Mutating a minibinder against an EndoU domain-containing protein

The target is an EndoU domain-containing protein from the Pseudomonas aeruginosa group.

Target sequence: MGRFGLWVGKGGQAAKATPSADSLINLASNQRTQHILLGDATGGGHLWPGASGKTAFPASWNGDKVMHNVSDLATDPKASWIQLTGKPGAQFTTKGKPVRWAVEGGRDGVNIRVIVEPHGEGIITAY

Starting binder sequence: MKFPFKDEKEKIEEEQEKLLDEFDDRFEILVEIDLSNEEWAILTPMYAIFQAQFGAGNLKKMKKSLEEFEKFYDELIKKRQ

This is the structural model for those sequences.
């Protein structure tokens, strides 16, 4: 089941800071957007051509397009949703941390994966 | 005598939650360090099997699966440090 509770774009502010058209969305935070696109000490860096040793989204996807496809997938209840933490069906782990999910699906013929905390930070990473 | 499994079942559930916490703490770190597609392909079946074992209440299998995951986790962390 891909349904999540009230998960909203906690990172929508990043989309407002980009030169994207109004039809493109970004539900990730500024920090998570930077992680996904440019990378940081913990990893990331998937905007073409990719950080050293990292896979990259297609060269035809600029940063706004990457984050749009990531955001659209992260809110798609019909995508493949796999729970990664917590008891089956829980919103929070036994320690009270938001449960994490992997969401997989195709956008423009490319399979992508988004890690999401529906009751936490929202979009965590994508690749 | 009464059903001794009532008290033992509660102990099993508490231990299951501790094992799940150990898995969750490590998995939370792993997904933030940006796994390769190959690493992800190895991890997702491990997690799926562990969750099925948790749902079935199979403590022995959970312990074995966690041990296997911990070995792989240690390799992934060492590779990045």
């Amino acid at each position: 089941m891909g349904r999540f509770g009230l998960w909203v774009g906690k990172g929508g502010q990043a989309a407002k800071a980009t030169p994207s058209a109004d039809s493109l969305i970004n539900l990730a935070s500024n920090q998570r957007t930077q992680h996904i696109l440019l990378g940081d000490a913990t990893g990331g860096g998937h905007l073409w051509p990719g950080a050293s040793g990292k896979t990259a989204f297609p060269a035809s996807w600029n940063g706004d397009k990457v984050m749009h496809n990531v955001s659209d997938l992260a809110t798609d209840p019909k995508a493949s949703w796999i729970q990664l933490t917590g008891k089956p069906g829980a919103q929070f782990t036994t320690k009270g941390k938001p449960v994490r999910w992997a969401v997989e699906g195709g956008r423009d013929g490319v399979n992508i994966r988004v890690i999401v905390e529906p009751h936490g930070e929202g979009i965590i990473t994508a690749y | 005598m009464k059903f001794p499994f009532k008290d033992e079942k509660e102990k099993i559930e508490e231990e299951q939650e501790k094992l799940l916490d150990e898995f969750d703490d490590r998995f939370e770190i792993l997904v933030e360090i940006d796994l390769s597609n190959e690493e992800w392909a190895i991890l997702t079946p491990m997690y799926a099997i562990f969750q099925a074992q948790f749902g079935a209440g199979n403590l022995k299998k959970m312990k074995k699966s966690l041990e296997e995951f911990e070995k792989f986790y240690d390799e992934l962390i060492k590779k990045r440090q």

All structures and binding effects described here are computed predictions, not laboratory measurements.

1. How does the starting binder, the first baseline, respond to D24A/N37F, with a mutation in each of its two contacting helices? Result: The pair is expected to reduce affinity. In the baseline, D24 rests against target T85 and hydrogen-bonds to the backbone of G86, while N37 hydrogen-bonds to target R113. Neither new side chain can make such bonds, and the model finds no reliable placement for this candidate.

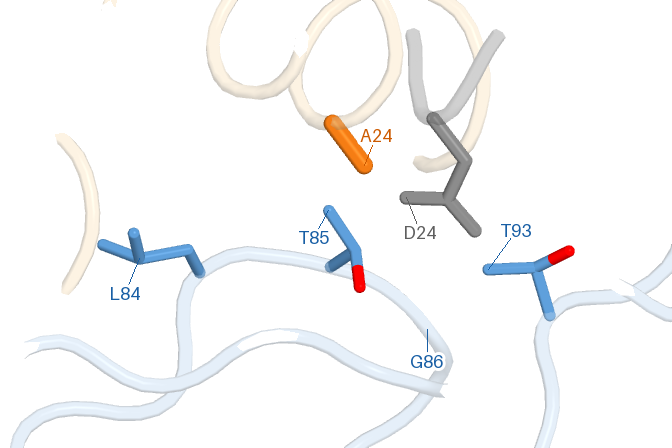
D24A near target L84, T85, G86 and T93, with the old side chain gray, the new one orange and target residues blue. Only one of the repeated predictions is pictured each time, with dashes for its possible hydrogen bonds; the discussion ignores those that don't recur across predictions.

2. What does E17D/L20T/V31T do in helix 1? Result: It gives a predicted gain and becomes the baseline. T31 keeps valine's packing against target R100 and I115, reaches L84 and adds a hydrogen bond to R100. The shorter D17 only grazes target K87 and T94, and T20 loses leucine's contact with G86 and K87. Threonine's hydroxyl at 31 is a plausible source of the gain, though it is not tested alone.

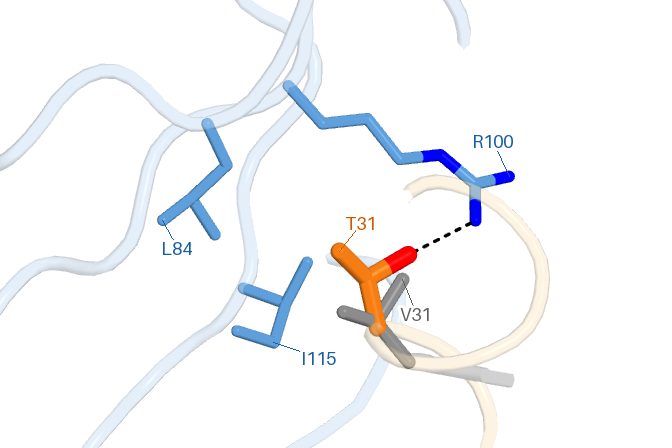
V31T with target L84, R100 and I115.

3. How does Q51R/F54H fare in helix 2? Result: It comes out far behind in the prediction. R51 keeps glutamine's hydrogen bond to the target G86 backbone and adds one to the L84 backbone, but trades packing on P88 for T85. H54 meets target K87 as phenylalanine did. A positive charge near that lysine may be unwelcome, although the contacts do not explain so large a loss.

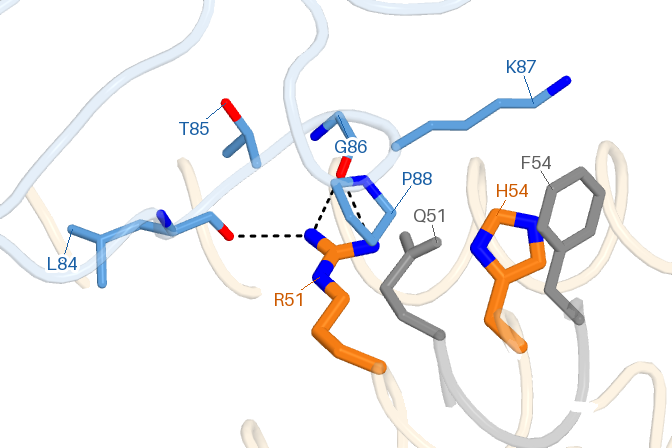
Q51R/F54H beside the target stretch from L84 to P88.

4. What follows from D34N/W40Y, in the connecting loop and helix 2? Result: The candidate is inferior by the score. Neutral N34 hydrogen-bonds to target T55 but gives up aspartate's salt bridge with K54 and hydrogen bond to H46. Y40 still packs against target L84 and R113, without tryptophan's contacts to I115 and Y127. Either mutation could be responsible.

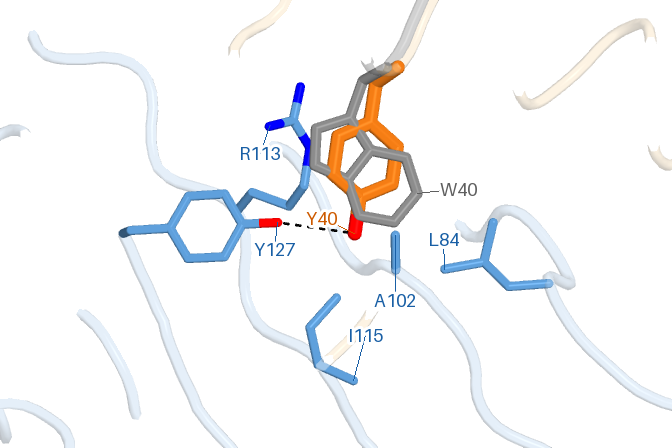
W40Y among target L84, A102, R113, I115 and Y127.

5. What about D24V/L35M, in helix 1 and the loop? Result: The model predicts a large loss, with no dependable bound arrangement. L35 only brushes target R113 and Y127 in the baseline. Suspicion therefore falls more on valine, which cannot replace the hydrogen bond from D24 to the target G86 backbone.

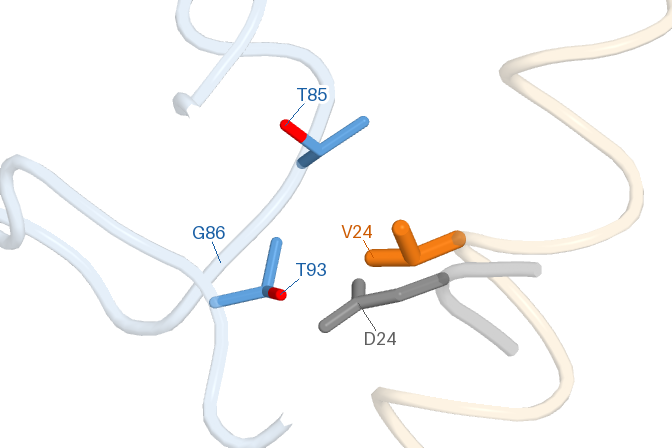
D24V beside target T85, G86 and T93.

6. How does T20Y, alone in helix 1, compare? Result: It is expected to enhance affinity and is carried forward. Threonine has no lasting contact, whereas tyrosine lies against target G86 and K87. A flat ring probably suits the exposed glycine backbone and the lysine's hydrocarbon stem. Binder D17, Y47 and F54 also gain contacts, with target T94, T85 and P88 respectively.

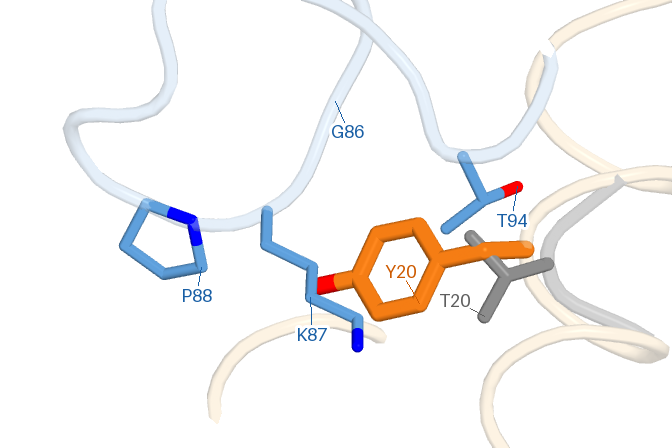
T20Y with target G86, K87, P88 and T94.

7. What happens with D24P/W40L, spanning both helices? Result: This candidate is much less likely to bind, by the model, which cannot settle on a complex. Proline removes the D24 side-chain bond to target G86 and tends to disrupt helices. Leucine offers less surface than tryptophan for covering target L84, R113 and I115, and cannot hydrogen-bond to Y127.

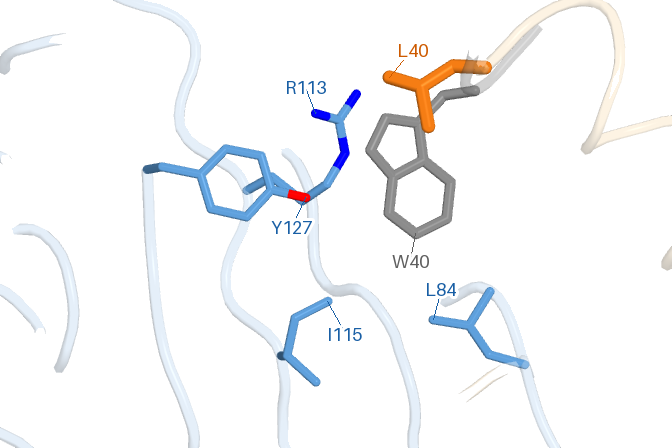
W40L overlaid on the baseline's pose, with target L84, R113, I115 and Y127.

8. Where does Y20H/F27I leave helix 1? Result: It comes out behind in the prediction. H20 still touches target G86 and K87, and I27 keeps phenylalanine's contact with L84 while adding T85. Among other shifts, however, binder T31 leaves target L84 and binder Y47 loses its hold on T85. The smaller side chains may support the neighboring packing less well.

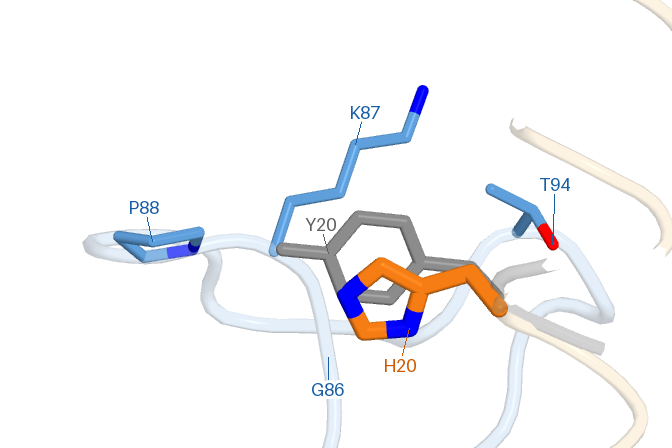
Y20H with target G86, K87, P88 and T94.

9. What is the effect of D34L in the loop? Result: A predicted loss. Leucine leans on target H46, but aspartate's hydrogen bond to that histidine and its salt bridge with K54 both disappear. This single mutation suggests that the site prefers a negative, hydrogen-bonding group to a similarly sized hydrocarbon.

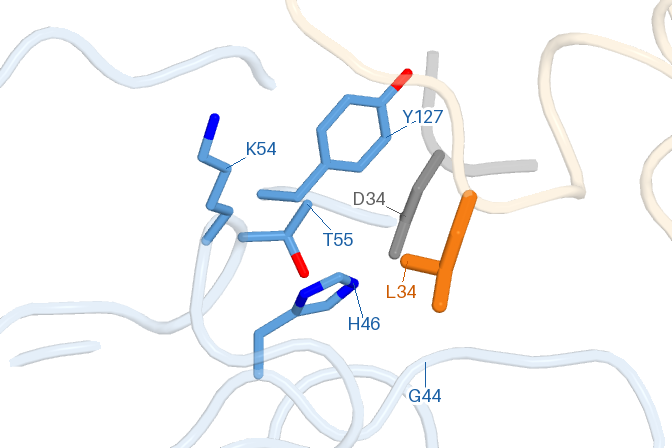
D34L among target G44, H46, K54, T55 and Y127.

10. How does F27Y/L35K perform, in helix 1 and the loop? Result: It is far inferior by the score. Y27 packs against target L84 as before, K35 only skims Y127, and binder W40 loses its hydrogen bond to Y127. These modest shifts leave the size of the drop unexplained, though lysine may be repelled by target R113, which L35 grazes.

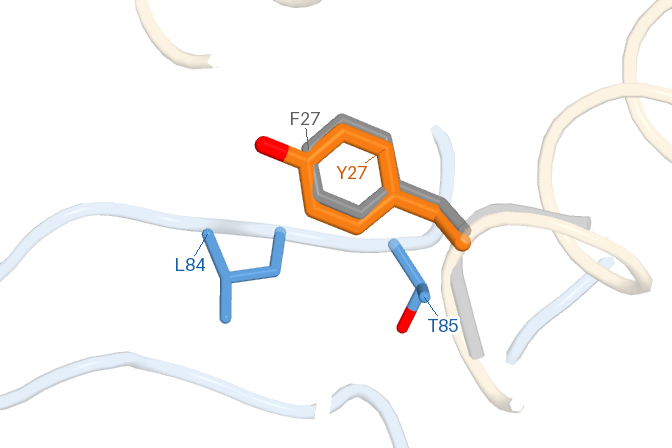
F27Y beside target L84 and T85.

11. What does D21N change in helix 1? Result: Predicted affinity is about the same, and the baseline stays. Asparagine, like aspartate, hydrogen-bonds to target T94 and packs against K95. The negative charge appears dispensable here when shape and hydrogen bonding are preserved.

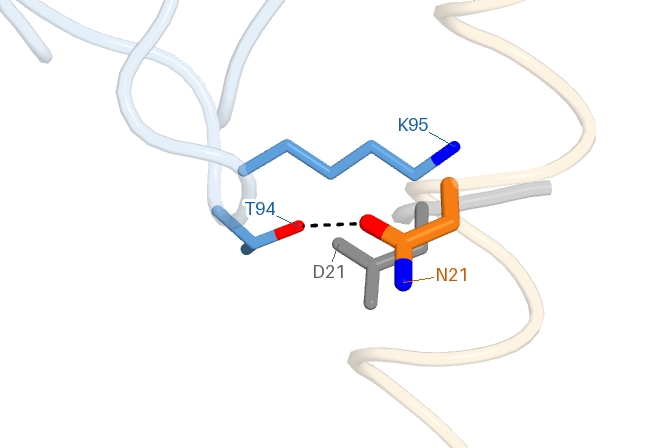
D21N with target T94 and K95.

12. What comes of E32D/F54L, which alters both helices? Result: It is expected to reduce affinity sharply. D32 retains the salt bridge with target R100 but loses glutamate's packing against it. L54 touches target K87 but, unlike phenylalanine, misses P88. Both shorter side chains give up contact, and their shares of the loss cannot be separated.

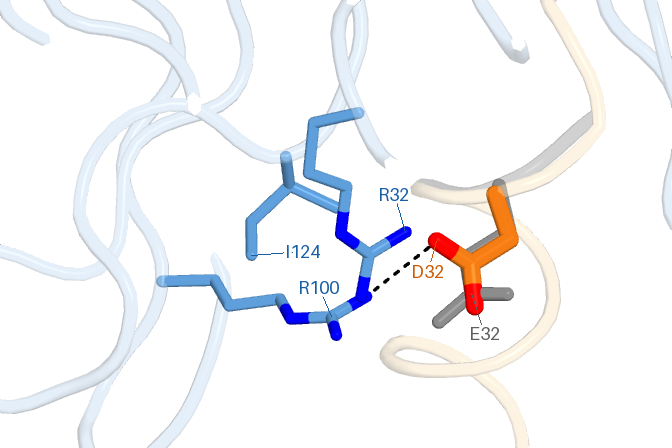
E32D with target R32, R100 and I124.

13. How does D24A/T31S in helix 1 turn out? Result: It falls far behind in the prediction, with no trustworthy placement. Alanine again removes the bond to the target G86 backbone. Serine keeps a hydroxyl but lacks threonine's methyl group, which probably helps it fit among target L84, R100 and I115.

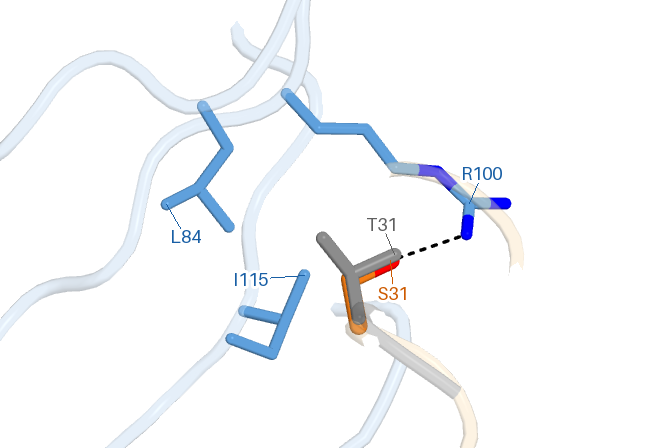
T31S among target L84, R100 and I115.

14. What does L43F/Q51A do in helix 2? Result: The pair is superior by the score and becomes the baseline. Position 43 has no persistent target contact before or after, and A51 touches target P88 as glutamine does in the previous baseline. Binder D34 gains packing on target H46, while Y47 loses a bond to the T85 backbone. The contacts offer no clear explanation; better internal packing or alanine's preference for helices might contribute.

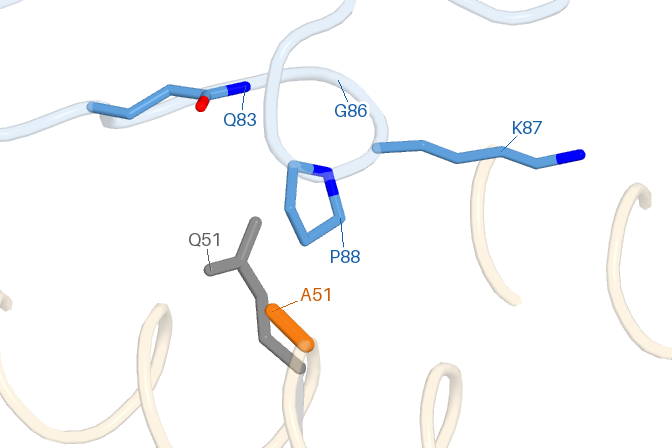
Q51A with target Q83, G86, K87 and P88.

15. How does F27L/E28T/D34T fare across helix 1 and the loop? Result: It is less likely to bind, by the model. L27 moves from target L84 to T85. T28 bonds to target R100 through its backbone but forfeits glutamate's salt bridges with K97 and R100. T34 hydrogen-bonds to target H46 but cannot pair its charge with K54, being neutral. Removing acids from this basic surface is a likely cost, and binder T31 and W40 also lose contacts.

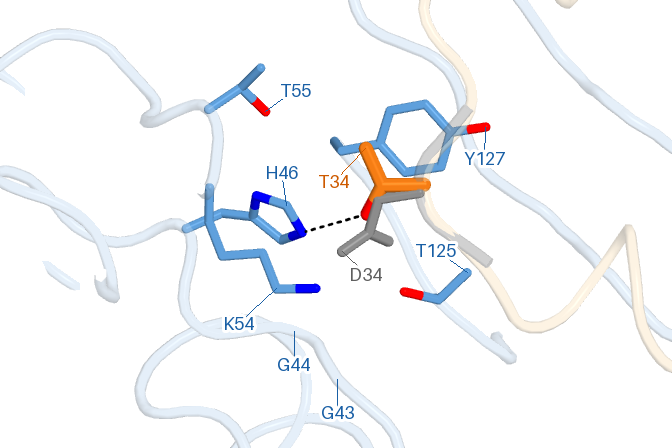
D34T among target G44, H46, K54, T55 and Y127.

16. What about F50L in helix 2? Result: A large predicted loss follows, and the model cannot place the binder with confidence. F50 has no regular contact with the target, so no lost interface contact accounts for this. Its ring may instead brace the binder's fold.

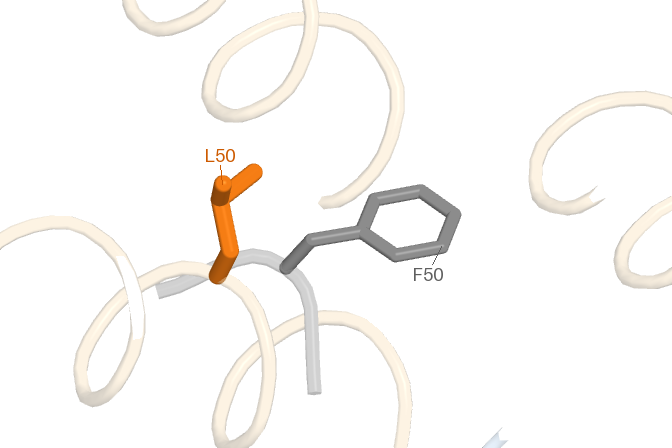
F50L, with no target residue near enough to be drawn.

17. What follows from I33L/W40F, in the loop and helix 2? Result: The pair comes out ahead in the prediction and is kept. L33 loses isoleucine's faint contact with target Y127. F40 stays on target L84 and R113, exchanging I115 and Y127 for I82 and A102, while the binder L35 backbone gains a hydrogen bond to R113. A compact nonpolar ring may suit this largely hydrophobic patch better than tryptophan or the more polar tyrosine, but L33 could share the credit.

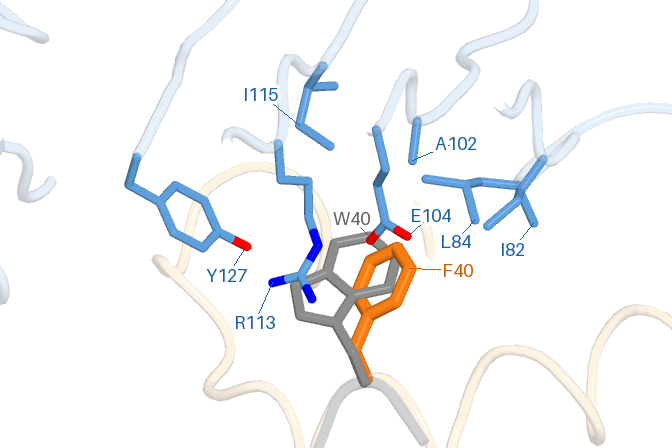
W40F among target I82, L84, A102, R113, I115 and Y127.

18. How does D21W/T44I, with a mutation in each helix, compare? Result: It is expected to reduce affinity. W21 packs against target T94 and K95 but loses the T94 hydrogen bond that both aspartate and asparagine make. I44 contacts target I82 just as threonine does. The binder's loop also loses bonds to target H46 and Y127, so the cost may extend beyond position 21.

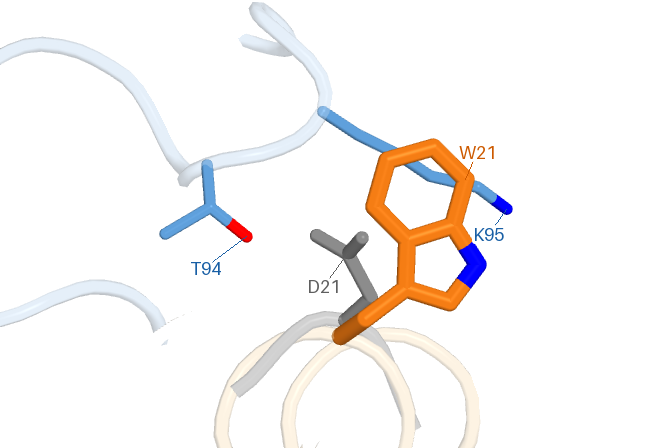
D21W with target T94 and K95.

19. What happens with D24Q/E28A in helix 1? Result: The candidate is far inferior by the score and has no convincing bound arrangement. Glutamine is polar, but longer than aspartate and uncharged, so it may fit poorly at the target G86 backbone. Alanine cannot form the salt bridges that E28 makes with target K97 and R100.

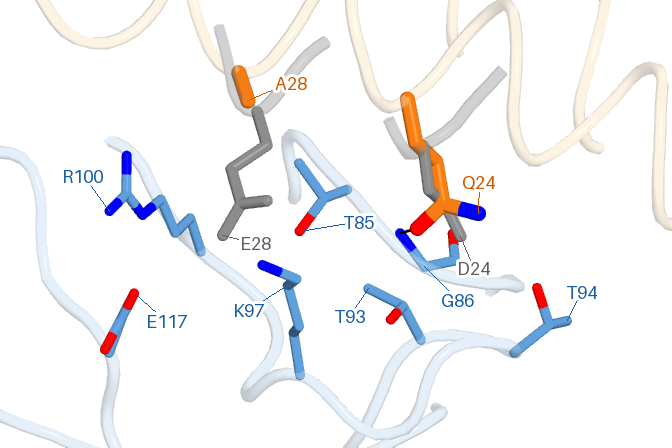
D24Q/E28A with target T85, G86, T93, K97, R100 and E117.

The best design is candidate 17, which carries E17D/L20Y/V31T/I33L/W40F/L43F/Q51A relative to the start. It comes out far ahead of the starting binder in the prediction, with a confidently modelled interface.

Final binder sequence: MKFPFKDEKEKIEEEQDKLYDEFDDRFEILTELDLSNEEFAIFTPMYAIFAAQFGAGNLKKMKKSLEEFEKFYDELIKKRQ

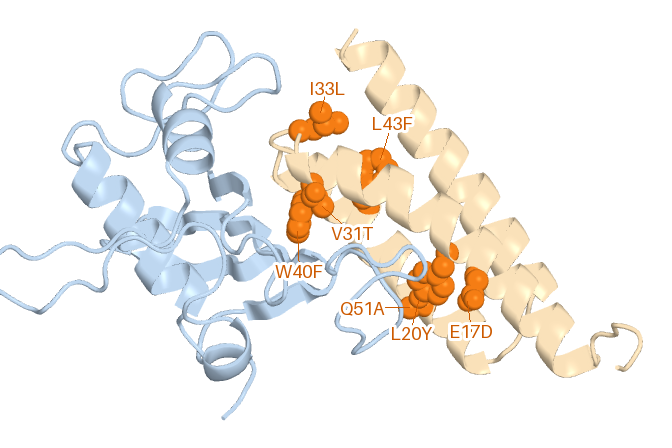
The whole final complex, with the target pale blue, the binder pale orange and side chains that differ from the start as orange spheres.

Against this target, the predictions favor acidic side chains facing its basic residues: binder D34 at target H46 and K54, E28 at K97 and R100, and E32 at R100. Binder D17 and D25 add salt bridges with target K87 and K95. Aspartate at binder position 24 appears to anchor the target G86 backbone, since every candidate replacing it loses a reliable placement, although each carries another mutation too. Position 21 accepts aspartate or asparagine for bonding to target T94, and threonine at 31 combines packing with a bond to target R100.

The model also favors aromatic rings along the target stretch from I82 to P88: binder Y20 on G86 and K87, F27 and F40 on L84, Y47 on Q83 through T85, and F54 on K87 and P88. Alanine suffices at binder position 51. The predictions argue against neutralizing D24, E28 or D34, and against shrinking F50 despite its distance from the target. More tentatively, because the evidence comes from combined mutations, they discourage positive charges at 35 and 51 and replacing the interface rings with aliphatic side chains.